# Stepwise mutation of a minibinder against a DUF317 domain-containing protein

Target, a Streptomycetaceae DUF317 domain-containing protein (possibly a single domain of it): MTQPDPFDRPGTTPAPRRRRPAFAGPRDEIDLPPLDQIAPTLDPPWSKEDTDTPDRTAAYQHPDGHRIGLRVQSRGLAIQTWITAGPDLPPIPDGTPEEQAEAQAANDARLQPGRTWHAVLTTRTSKALAADLAALVRERLLPALTNKPRGMPAPAPPARIGQPDTAPQKEGTQK

Starting minibinder, 72 residues: PSLMDRIMEPIEKAHDKLFTSSLSVKEIERELFAELKRISPKIESVELEKKKNGSTVFKQFNGVTPEELNAN

Predicted complex (target, then binder):
Amino acid sequence: MTQPDPFDRPGTTPAPRRRRPAFAGPRDEIDLPPLDQIAPTLDPPWSKEDTDTPDRTAAYQHPDGHRIGLRVQSRGLAIQTWITAGPDLPPIPDGTPEEQAEAQAANDARLQPGRTWHAVLTTRTSKALAADLAALVRERLLPALTNKPRGMPAPAPPARIGQPDTAPQKEGTQK
Amino acid sequence: PSLMDRIMEPIEKAHDKLFTSSLSVKEIERELFAELKRISPKIESVELEKKKNGSTVFKQFNGVTPEELNAN
């Protein structure tokens, strides 16, 4: 009676063969650098903060209170990333009504105060991981501050259409 | 398990489907959002972006904080 070869069964002790699912391999041996070594450098005024676990986390702070965080999941096969907007929107500057309306529209497009946008990067290899992480942070997280990602609720503006002026503007123009 | 631990399984399954199934990116996105919404109603949206180097970016779970994700 021939016993089954353990290399022919999923879930048995790993063999030297490399035909298992991406999450079953020896991840630490393959090429997982500490997160601190692959986390991107951001332009000022962003600063990178020390963390308790720099091999698995990175944190960045902006003077306006914005924060970026990175956290390794599943031994580097997934990295949780997020950006959190600081507590305040830019103030509306003095100016013409058109300039103030433009500034208000820009504020409405931003990630709203205290809100967080998350992204998870998953990969089956550590090759290109540093580049993909940098691209995620620079091309997705940072732009989200000024242009909130699709699917996020806009702030509810005043009901300009459903809140007509008490002044008889329509009546004046009808003349 | 933490909220992040609970959402990682659907995310990993969606990653695998992007490379192994005949479903479109939009169909996988819809399925993932439905699963994530059941796990946390505060999750407001999900989008998938498949990179050609085999990486995937899941742009999702707006409306939750990092502290909420890491809490049990």

The site centred on the target strand carrying His118, Val120 and Thr122, whose backbone initially paired with Gln60, Phe58 and Thr56, respectively, in binder strand 2. Binder helix 1 lay over target Val120 and Thr122, helix 3 met target Trp82 and His118, and strand 1 formed salt bridges with target Arg115 and Arg140.

All structures and binding effects described here were predicted by computation, not measured experimentally. Each round mutated the best binder so far, termed the parent.

## Round 1: p.Asp16Glu and p.Asn70His

With p.Asp16Glu and p.Asn70His, predicted binding stayed level. Position 16 in helix 1 lost its salt bridge to target Arg124 and only grazed Arg27. In helix 3, His70 kept the hydrogen bond to target Arg71 and added packing against it. Neither mutation was retained.

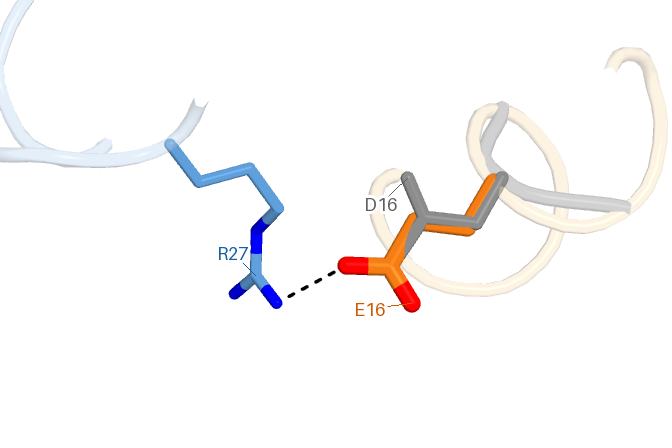
p.Asp16Glu near target Arg27, with the parent superposed on the new pose (old side chain gray, new orange, target residues blue). Throughout, dashed lines are the polar contacts of just the one model drawn; the text counts only contacts that most of the models share.

## Round 2: p.Asp16Glu

Assessed alone, p.Asp16Glu gave computed binding on par with the parent's and was not kept. The salt bridge to target Arg124 again disappeared, while binder His15 and Phe19 packed against that arginine, possibly compensating.

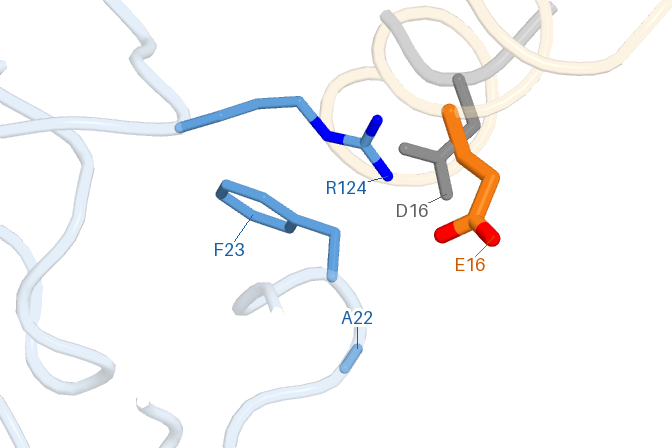
p.Asp16Glu with target Ala22, Phe23 and Arg124.

## Round 3: p.Ile11Val

Against the parent, p.Ile11Val tied on predicted affinity. The shorter helix 1 side chain left target Val120 and just reached Thr122, suggesting that isoleucine's extra carbon contributed little. The binder kept Ile11.

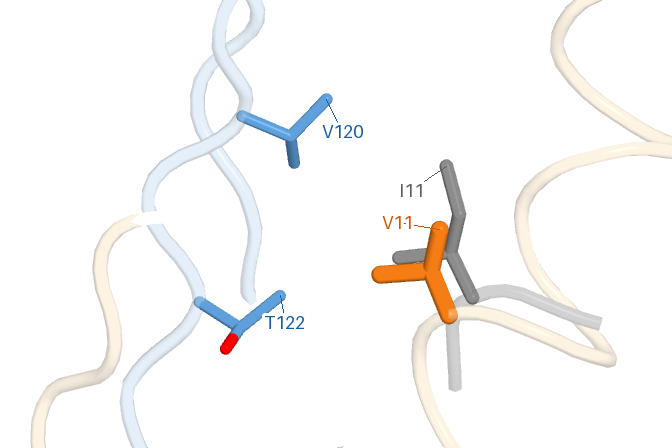
p.Ile11Val with target Val120 and Thr122.

## Round 4: p.Asn53Asp

In the model, p.Asn53Asp seemed to bind about as strongly as the parent and was set aside. This loop position exchanged a hydrogen bond to target Asp132 for a close approach of like charges. The pose shifted, bringing binder Phe33 against target Met152 and Pro155, which may have offset the repulsion.

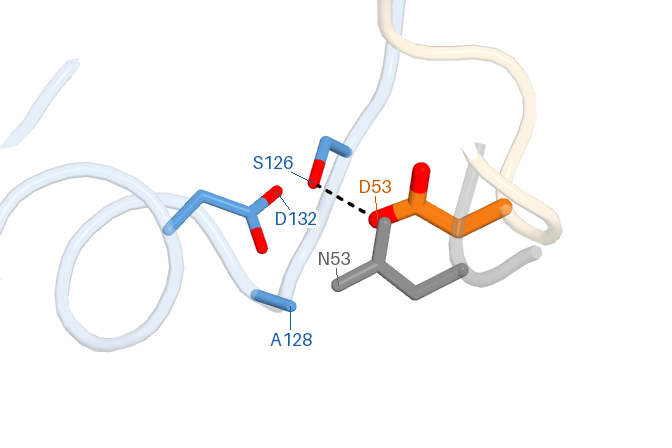
p.Asn53Asp with target Ser126, Ala128 and Asp132.

## Round 5: p.His15Tyr

The p.His15Tyr mutation was predicted to preserve affinity. In helix 1, histidine had hydrogen-bonded to and rested on target Thr122, whereas tyrosine merely brushed Thr122, Thr123 and Arg124. The contacts did not explain this tolerance, and the parent stood.

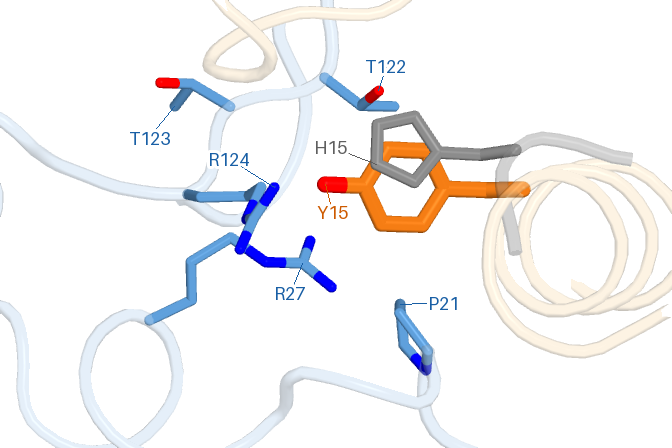
p.His15Tyr with target Pro21, Arg27, Thr122, Thr123 and Arg124.

## Round 6: p.Asn70Leu

Given p.Asn70Leu, modelled binding held steady. The helix 3 residue gave up its hydrogen bond to target Arg71 for nonpolar contact with Trp82, apparently an even exchange. It was not adopted.

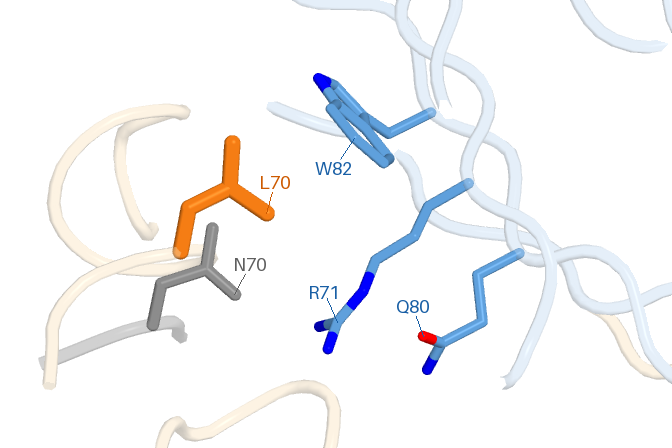
p.Asn70Leu with target Arg71, Gln80 and Trp82.

## Round 7: p.Ser55Ala and p.Gln60Met

The variant combining p.Ser55Ala and p.Gln60Met was assessed next, and its predicted binding was far stronger than the parent's. In strand 2, Ser55 had hydrogen-bonded to target Asp132, whereas Ala55 bonded through its backbone to target Thr123 and Arg124. Binder Gln60 had paired with the backbone of target His118, whereas Met60 lay against target Trp117, Ala119 and Arg140, a surface suited to a flexible, nonpolar side chain.

The pose moved, and binder Thr56 and Phe58 lost their original backbone partners, indicating a new register, or alignment of the paired strands. Neither mutation could be credited alone, and both were carried forward.

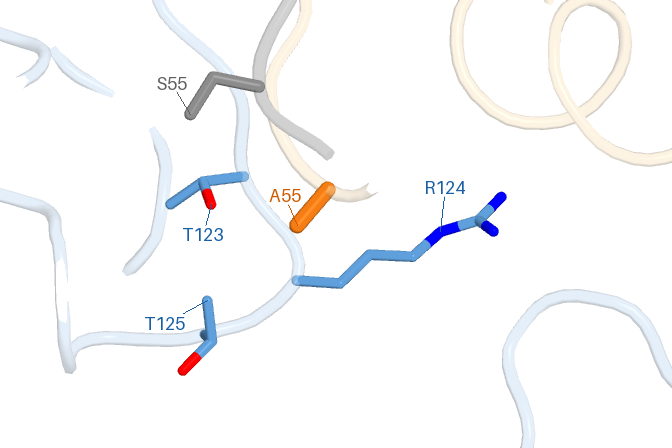
p.Ser55Ala with target Thr123, Arg124 and Thr125, the parent superposed on the new pose.

## Round 8: p.Asp5Leu

Against the new parent, p.Asp5Leu tied on computed affinity and was dropped. In helix 1, aspartate only skirted target Gln73, as leucine did Gln73 and Ser74, so the position was probably too peripheral to matter.

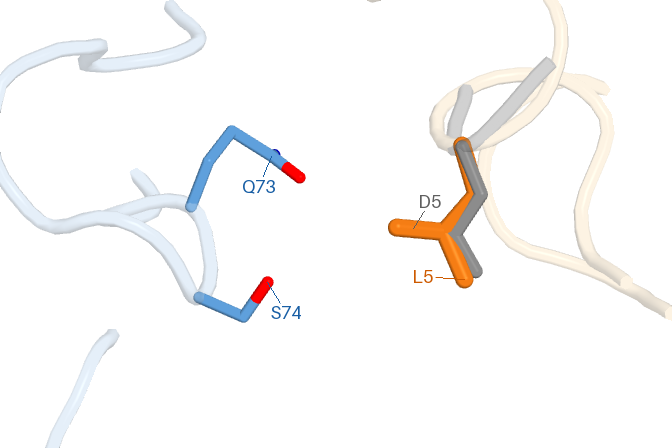
p.Asp5Leu with target Gln73 and Ser74.

## Round 9: p.Asn62Asp

As modelled, p.Asn62Asp appeared to bind less strongly than the parent and was rejected. The loop residue traded packing against target Trp117 and Met152 for a salt bridge to Arg115. Binder Thr56 and Phe58 regained their starting backbone partners, suggesting that the salt bridge came at the cost of the newer register.

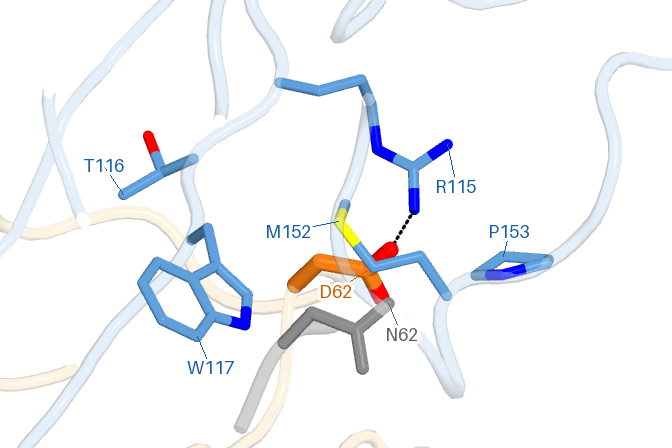
p.Asn62Asp with target Arg115, Thr116, Trp117, Met152 and Pro153.

## Round 10: p.Thr20Arg and p.Thr65Tyr

Together, p.Thr20Arg and p.Thr65Tyr were predicted to reduce affinity sharply. Position 20 in helix 1, previously without a stable contact, hydrogen-bonded to the backbone of target Phe23, while loop position 65 remained marginal, moving from target His118 toward Gly114, Arg115 and Thr116. Strand 2 again reverted to its starting register, a plausible cause that could not be assigned to either mutation. Both were discarded.

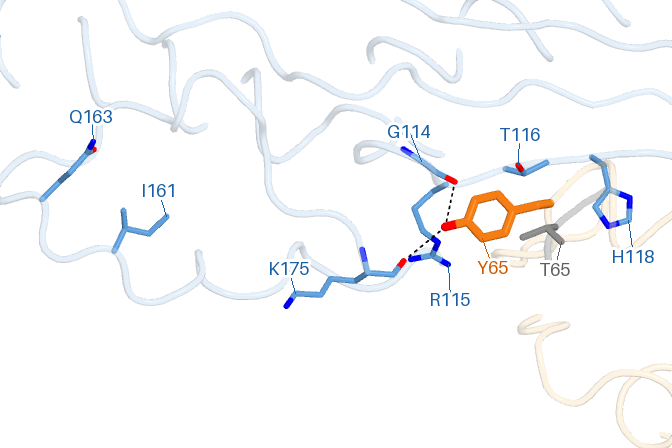
p.Thr65Tyr with target residues including Gly114, Arg115, Thr116 and His118.

## Round 11: p.His15Ala

With p.His15Ala, predicted binding dropped, so histidine stayed. Alanine lost the hydrogen bond to target Thr122 and the packing against Thr122 and Thr123. Because tyrosine had been tolerated without that bond, albeit in an earlier parent, bulk may have mattered more than hydrogen bonding at this helix 1 position.

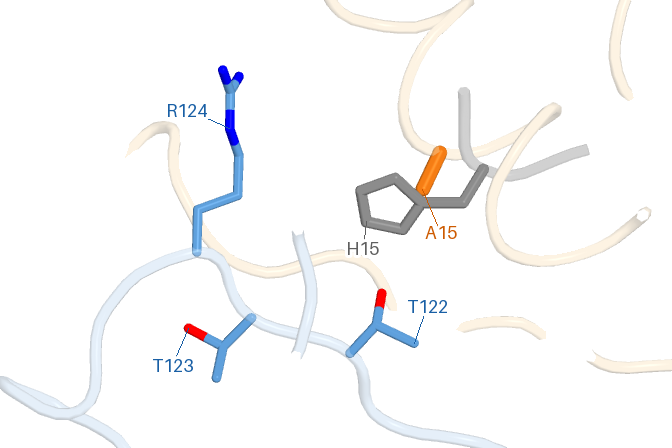
p.His15Ala with target Thr122, Thr123 and Arg124.

## Round 12: p.Glu47Leu

For p.Glu47Leu, computed binding was stronger than the parent's. In strand 1, a salt bridge to target Arg140 gave way to packing against Trp117 and Arg150. Covering an aromatic ring plausibly repaid more than an ion pair competing with water. This variant became the parent.

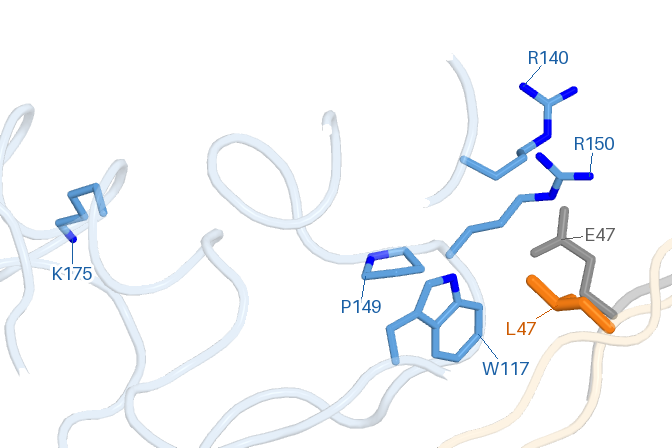
p.Glu47Leu with target residues including Trp117, Arg140, Pro149 and Arg150.

## Round 13: p.Val57Leu

Against the parent, p.Val57Leu lost heavily on predicted affinity and was rejected. Binder Val57 had paired with the backbone of target Thr122, but the variant could not be placed reliably, leaving no new contacts to interpret. Valine's β-branched shape favors strands and may have steadied strand 2.

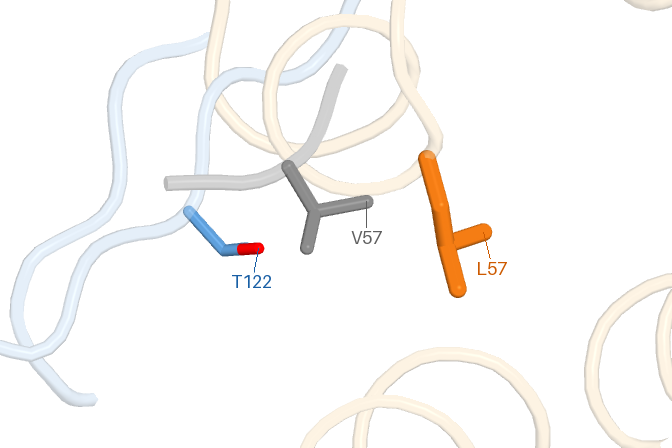
p.Val57Leu near target Thr122, the variant superposed on the parent's pose.

## Round 14: p.Ala55Arg

In the prediction, p.Ala55Arg seemed to bind far less strongly than the parent. Where alanine had bonded through its backbone, arginine made extensive contacts, including packing against target Leu121 and Leu129 and a salt bridge to Asp132. However, binder Thr56 returned to its starting partner, and binder Met4 and Ile11 left target Val120. Accommodating the long side chain apparently displaced more valuable contacts, and alanine was kept.

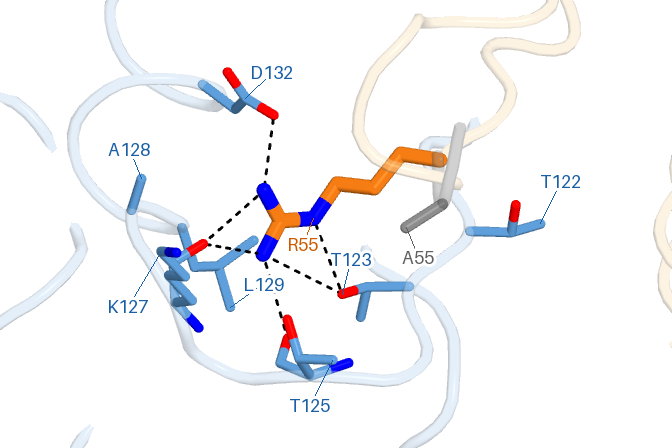
p.Ala55Arg with target residues including Thr122, Thr123, Leu129 and Asp132, the parent superposed on the new pose.

## Round 15: p.Leu18Asn

The p.Leu18Asn mutation was predicted to weaken binding greatly and was not retained. Neither residue at this helix 1 position engaged the target consistently, yet binder Ala55 and Thr56 lost hydrogen bonds around target Thr123. Leucine may have supported the binder's own core, which a polar replacement would unsettle.

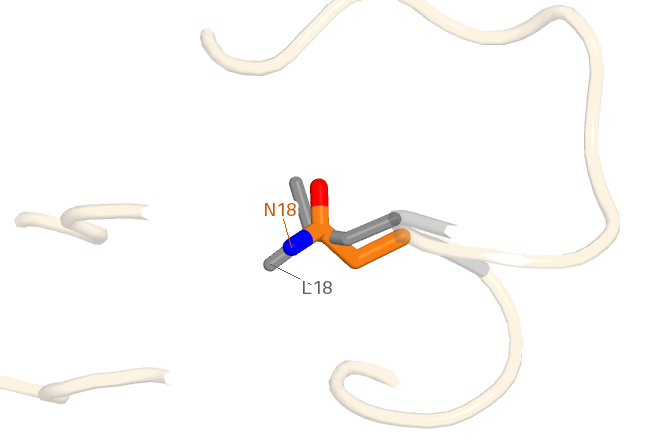
p.Leu18Asn, with no target residue near enough to be drawn.

## Round 16: p.Lys59Met

Given p.Lys59Met, modelled binding rose, and the mutation was carried forward. In strand 2, lysine had paired with the backbone of target Val120 and hydrogen-bonded to Thr122. Methionine instead paired with and packed against target His118, indicating a further slide in register. Binder Met8 replaced Met4 on target Val120, and binder Ser45 replaced Glu44 on target Pro153, so the gain probably reflected this wider rearrangement as well as the nonpolar side chain.

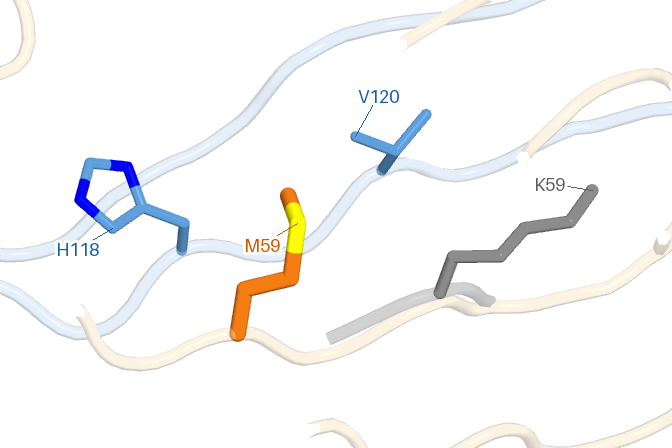
p.Lys59Met with target His118 and Val120, the parent superposed on the new pose.

## Round 17: p.Glu9Gln and p.Lys51Arg

When p.Glu9Gln and p.Lys51Arg were assessed together, predicted binding matched the parent's. Position 9 in helix 1 lost a glancing contact with target Arg75. In strand 1, where lysine had only grazed target Leu121, arginine packed against it, bonded to the backbone of target Thr122 and formed a salt bridge with Asp132. The contacts did not explain the lack of gain, and neither mutation was kept.

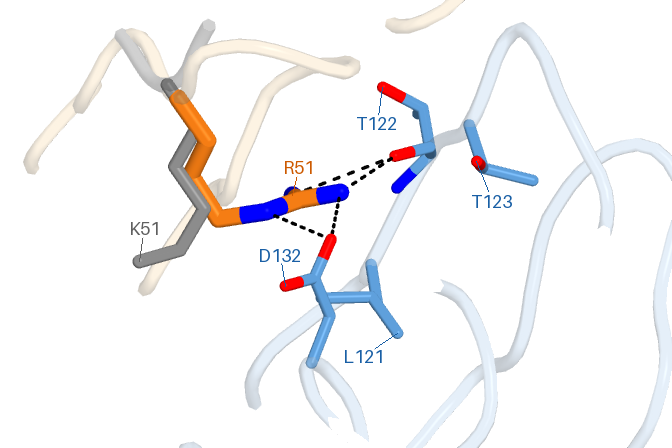
p.Lys51Arg with target Leu121, Thr122, Thr123 and Asp132.

## The resulting design and the target's preferences

The best design carried p.Glu47Leu, p.Ser55Ala, p.Lys59Met and p.Gln60Met. It was predicted to bind far better than the starting binder, through a confidently modelled interface.

Final sequence: PSLMDRIMEPIEKAHDKLFTSSLSVKEIERELFAELKRISPKIESVLLEKKKNGATVFMMFNGVTPEELNAN

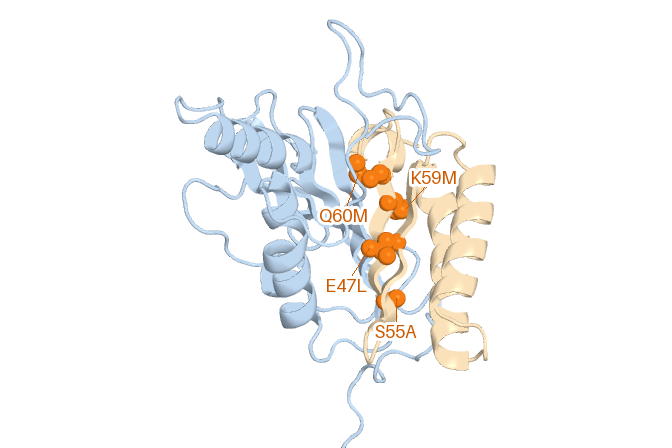
The final complex, with the target pale blue, the binder pale orange and side chains differing from the start as orange spheres.

The predictions favored a binder whose Asn53, Ala55, Val57 and Met59 paired with the backbone of target Arg124, Thr122, Val120 and His118, respectively. They favored a small residue at binder position 55, valine over leucine at 57, and nonpolar side chains at 47, 59 and 60, although the retained mutations at 55 and 60 were tested only together. Binder Phe58 and Met60 covered target Trp117, while binder Met8 and Ile11 covered target Val120, and a ring-sized residue at binder position 15 suited target Thr122. Acidic binder residues 12, 44, 49 and 67 met surrounding target arginines, though none was varied.

The predictions disfavored arginine at binder position 55, aspartate at 62, alanine at 15 and a polar asparagine at 18. New salt bridges or hydrogen bonds did not rescue variants that slipped back toward the starting register, so added contacts appeared worthwhile only when the strand pairing also remained favorable.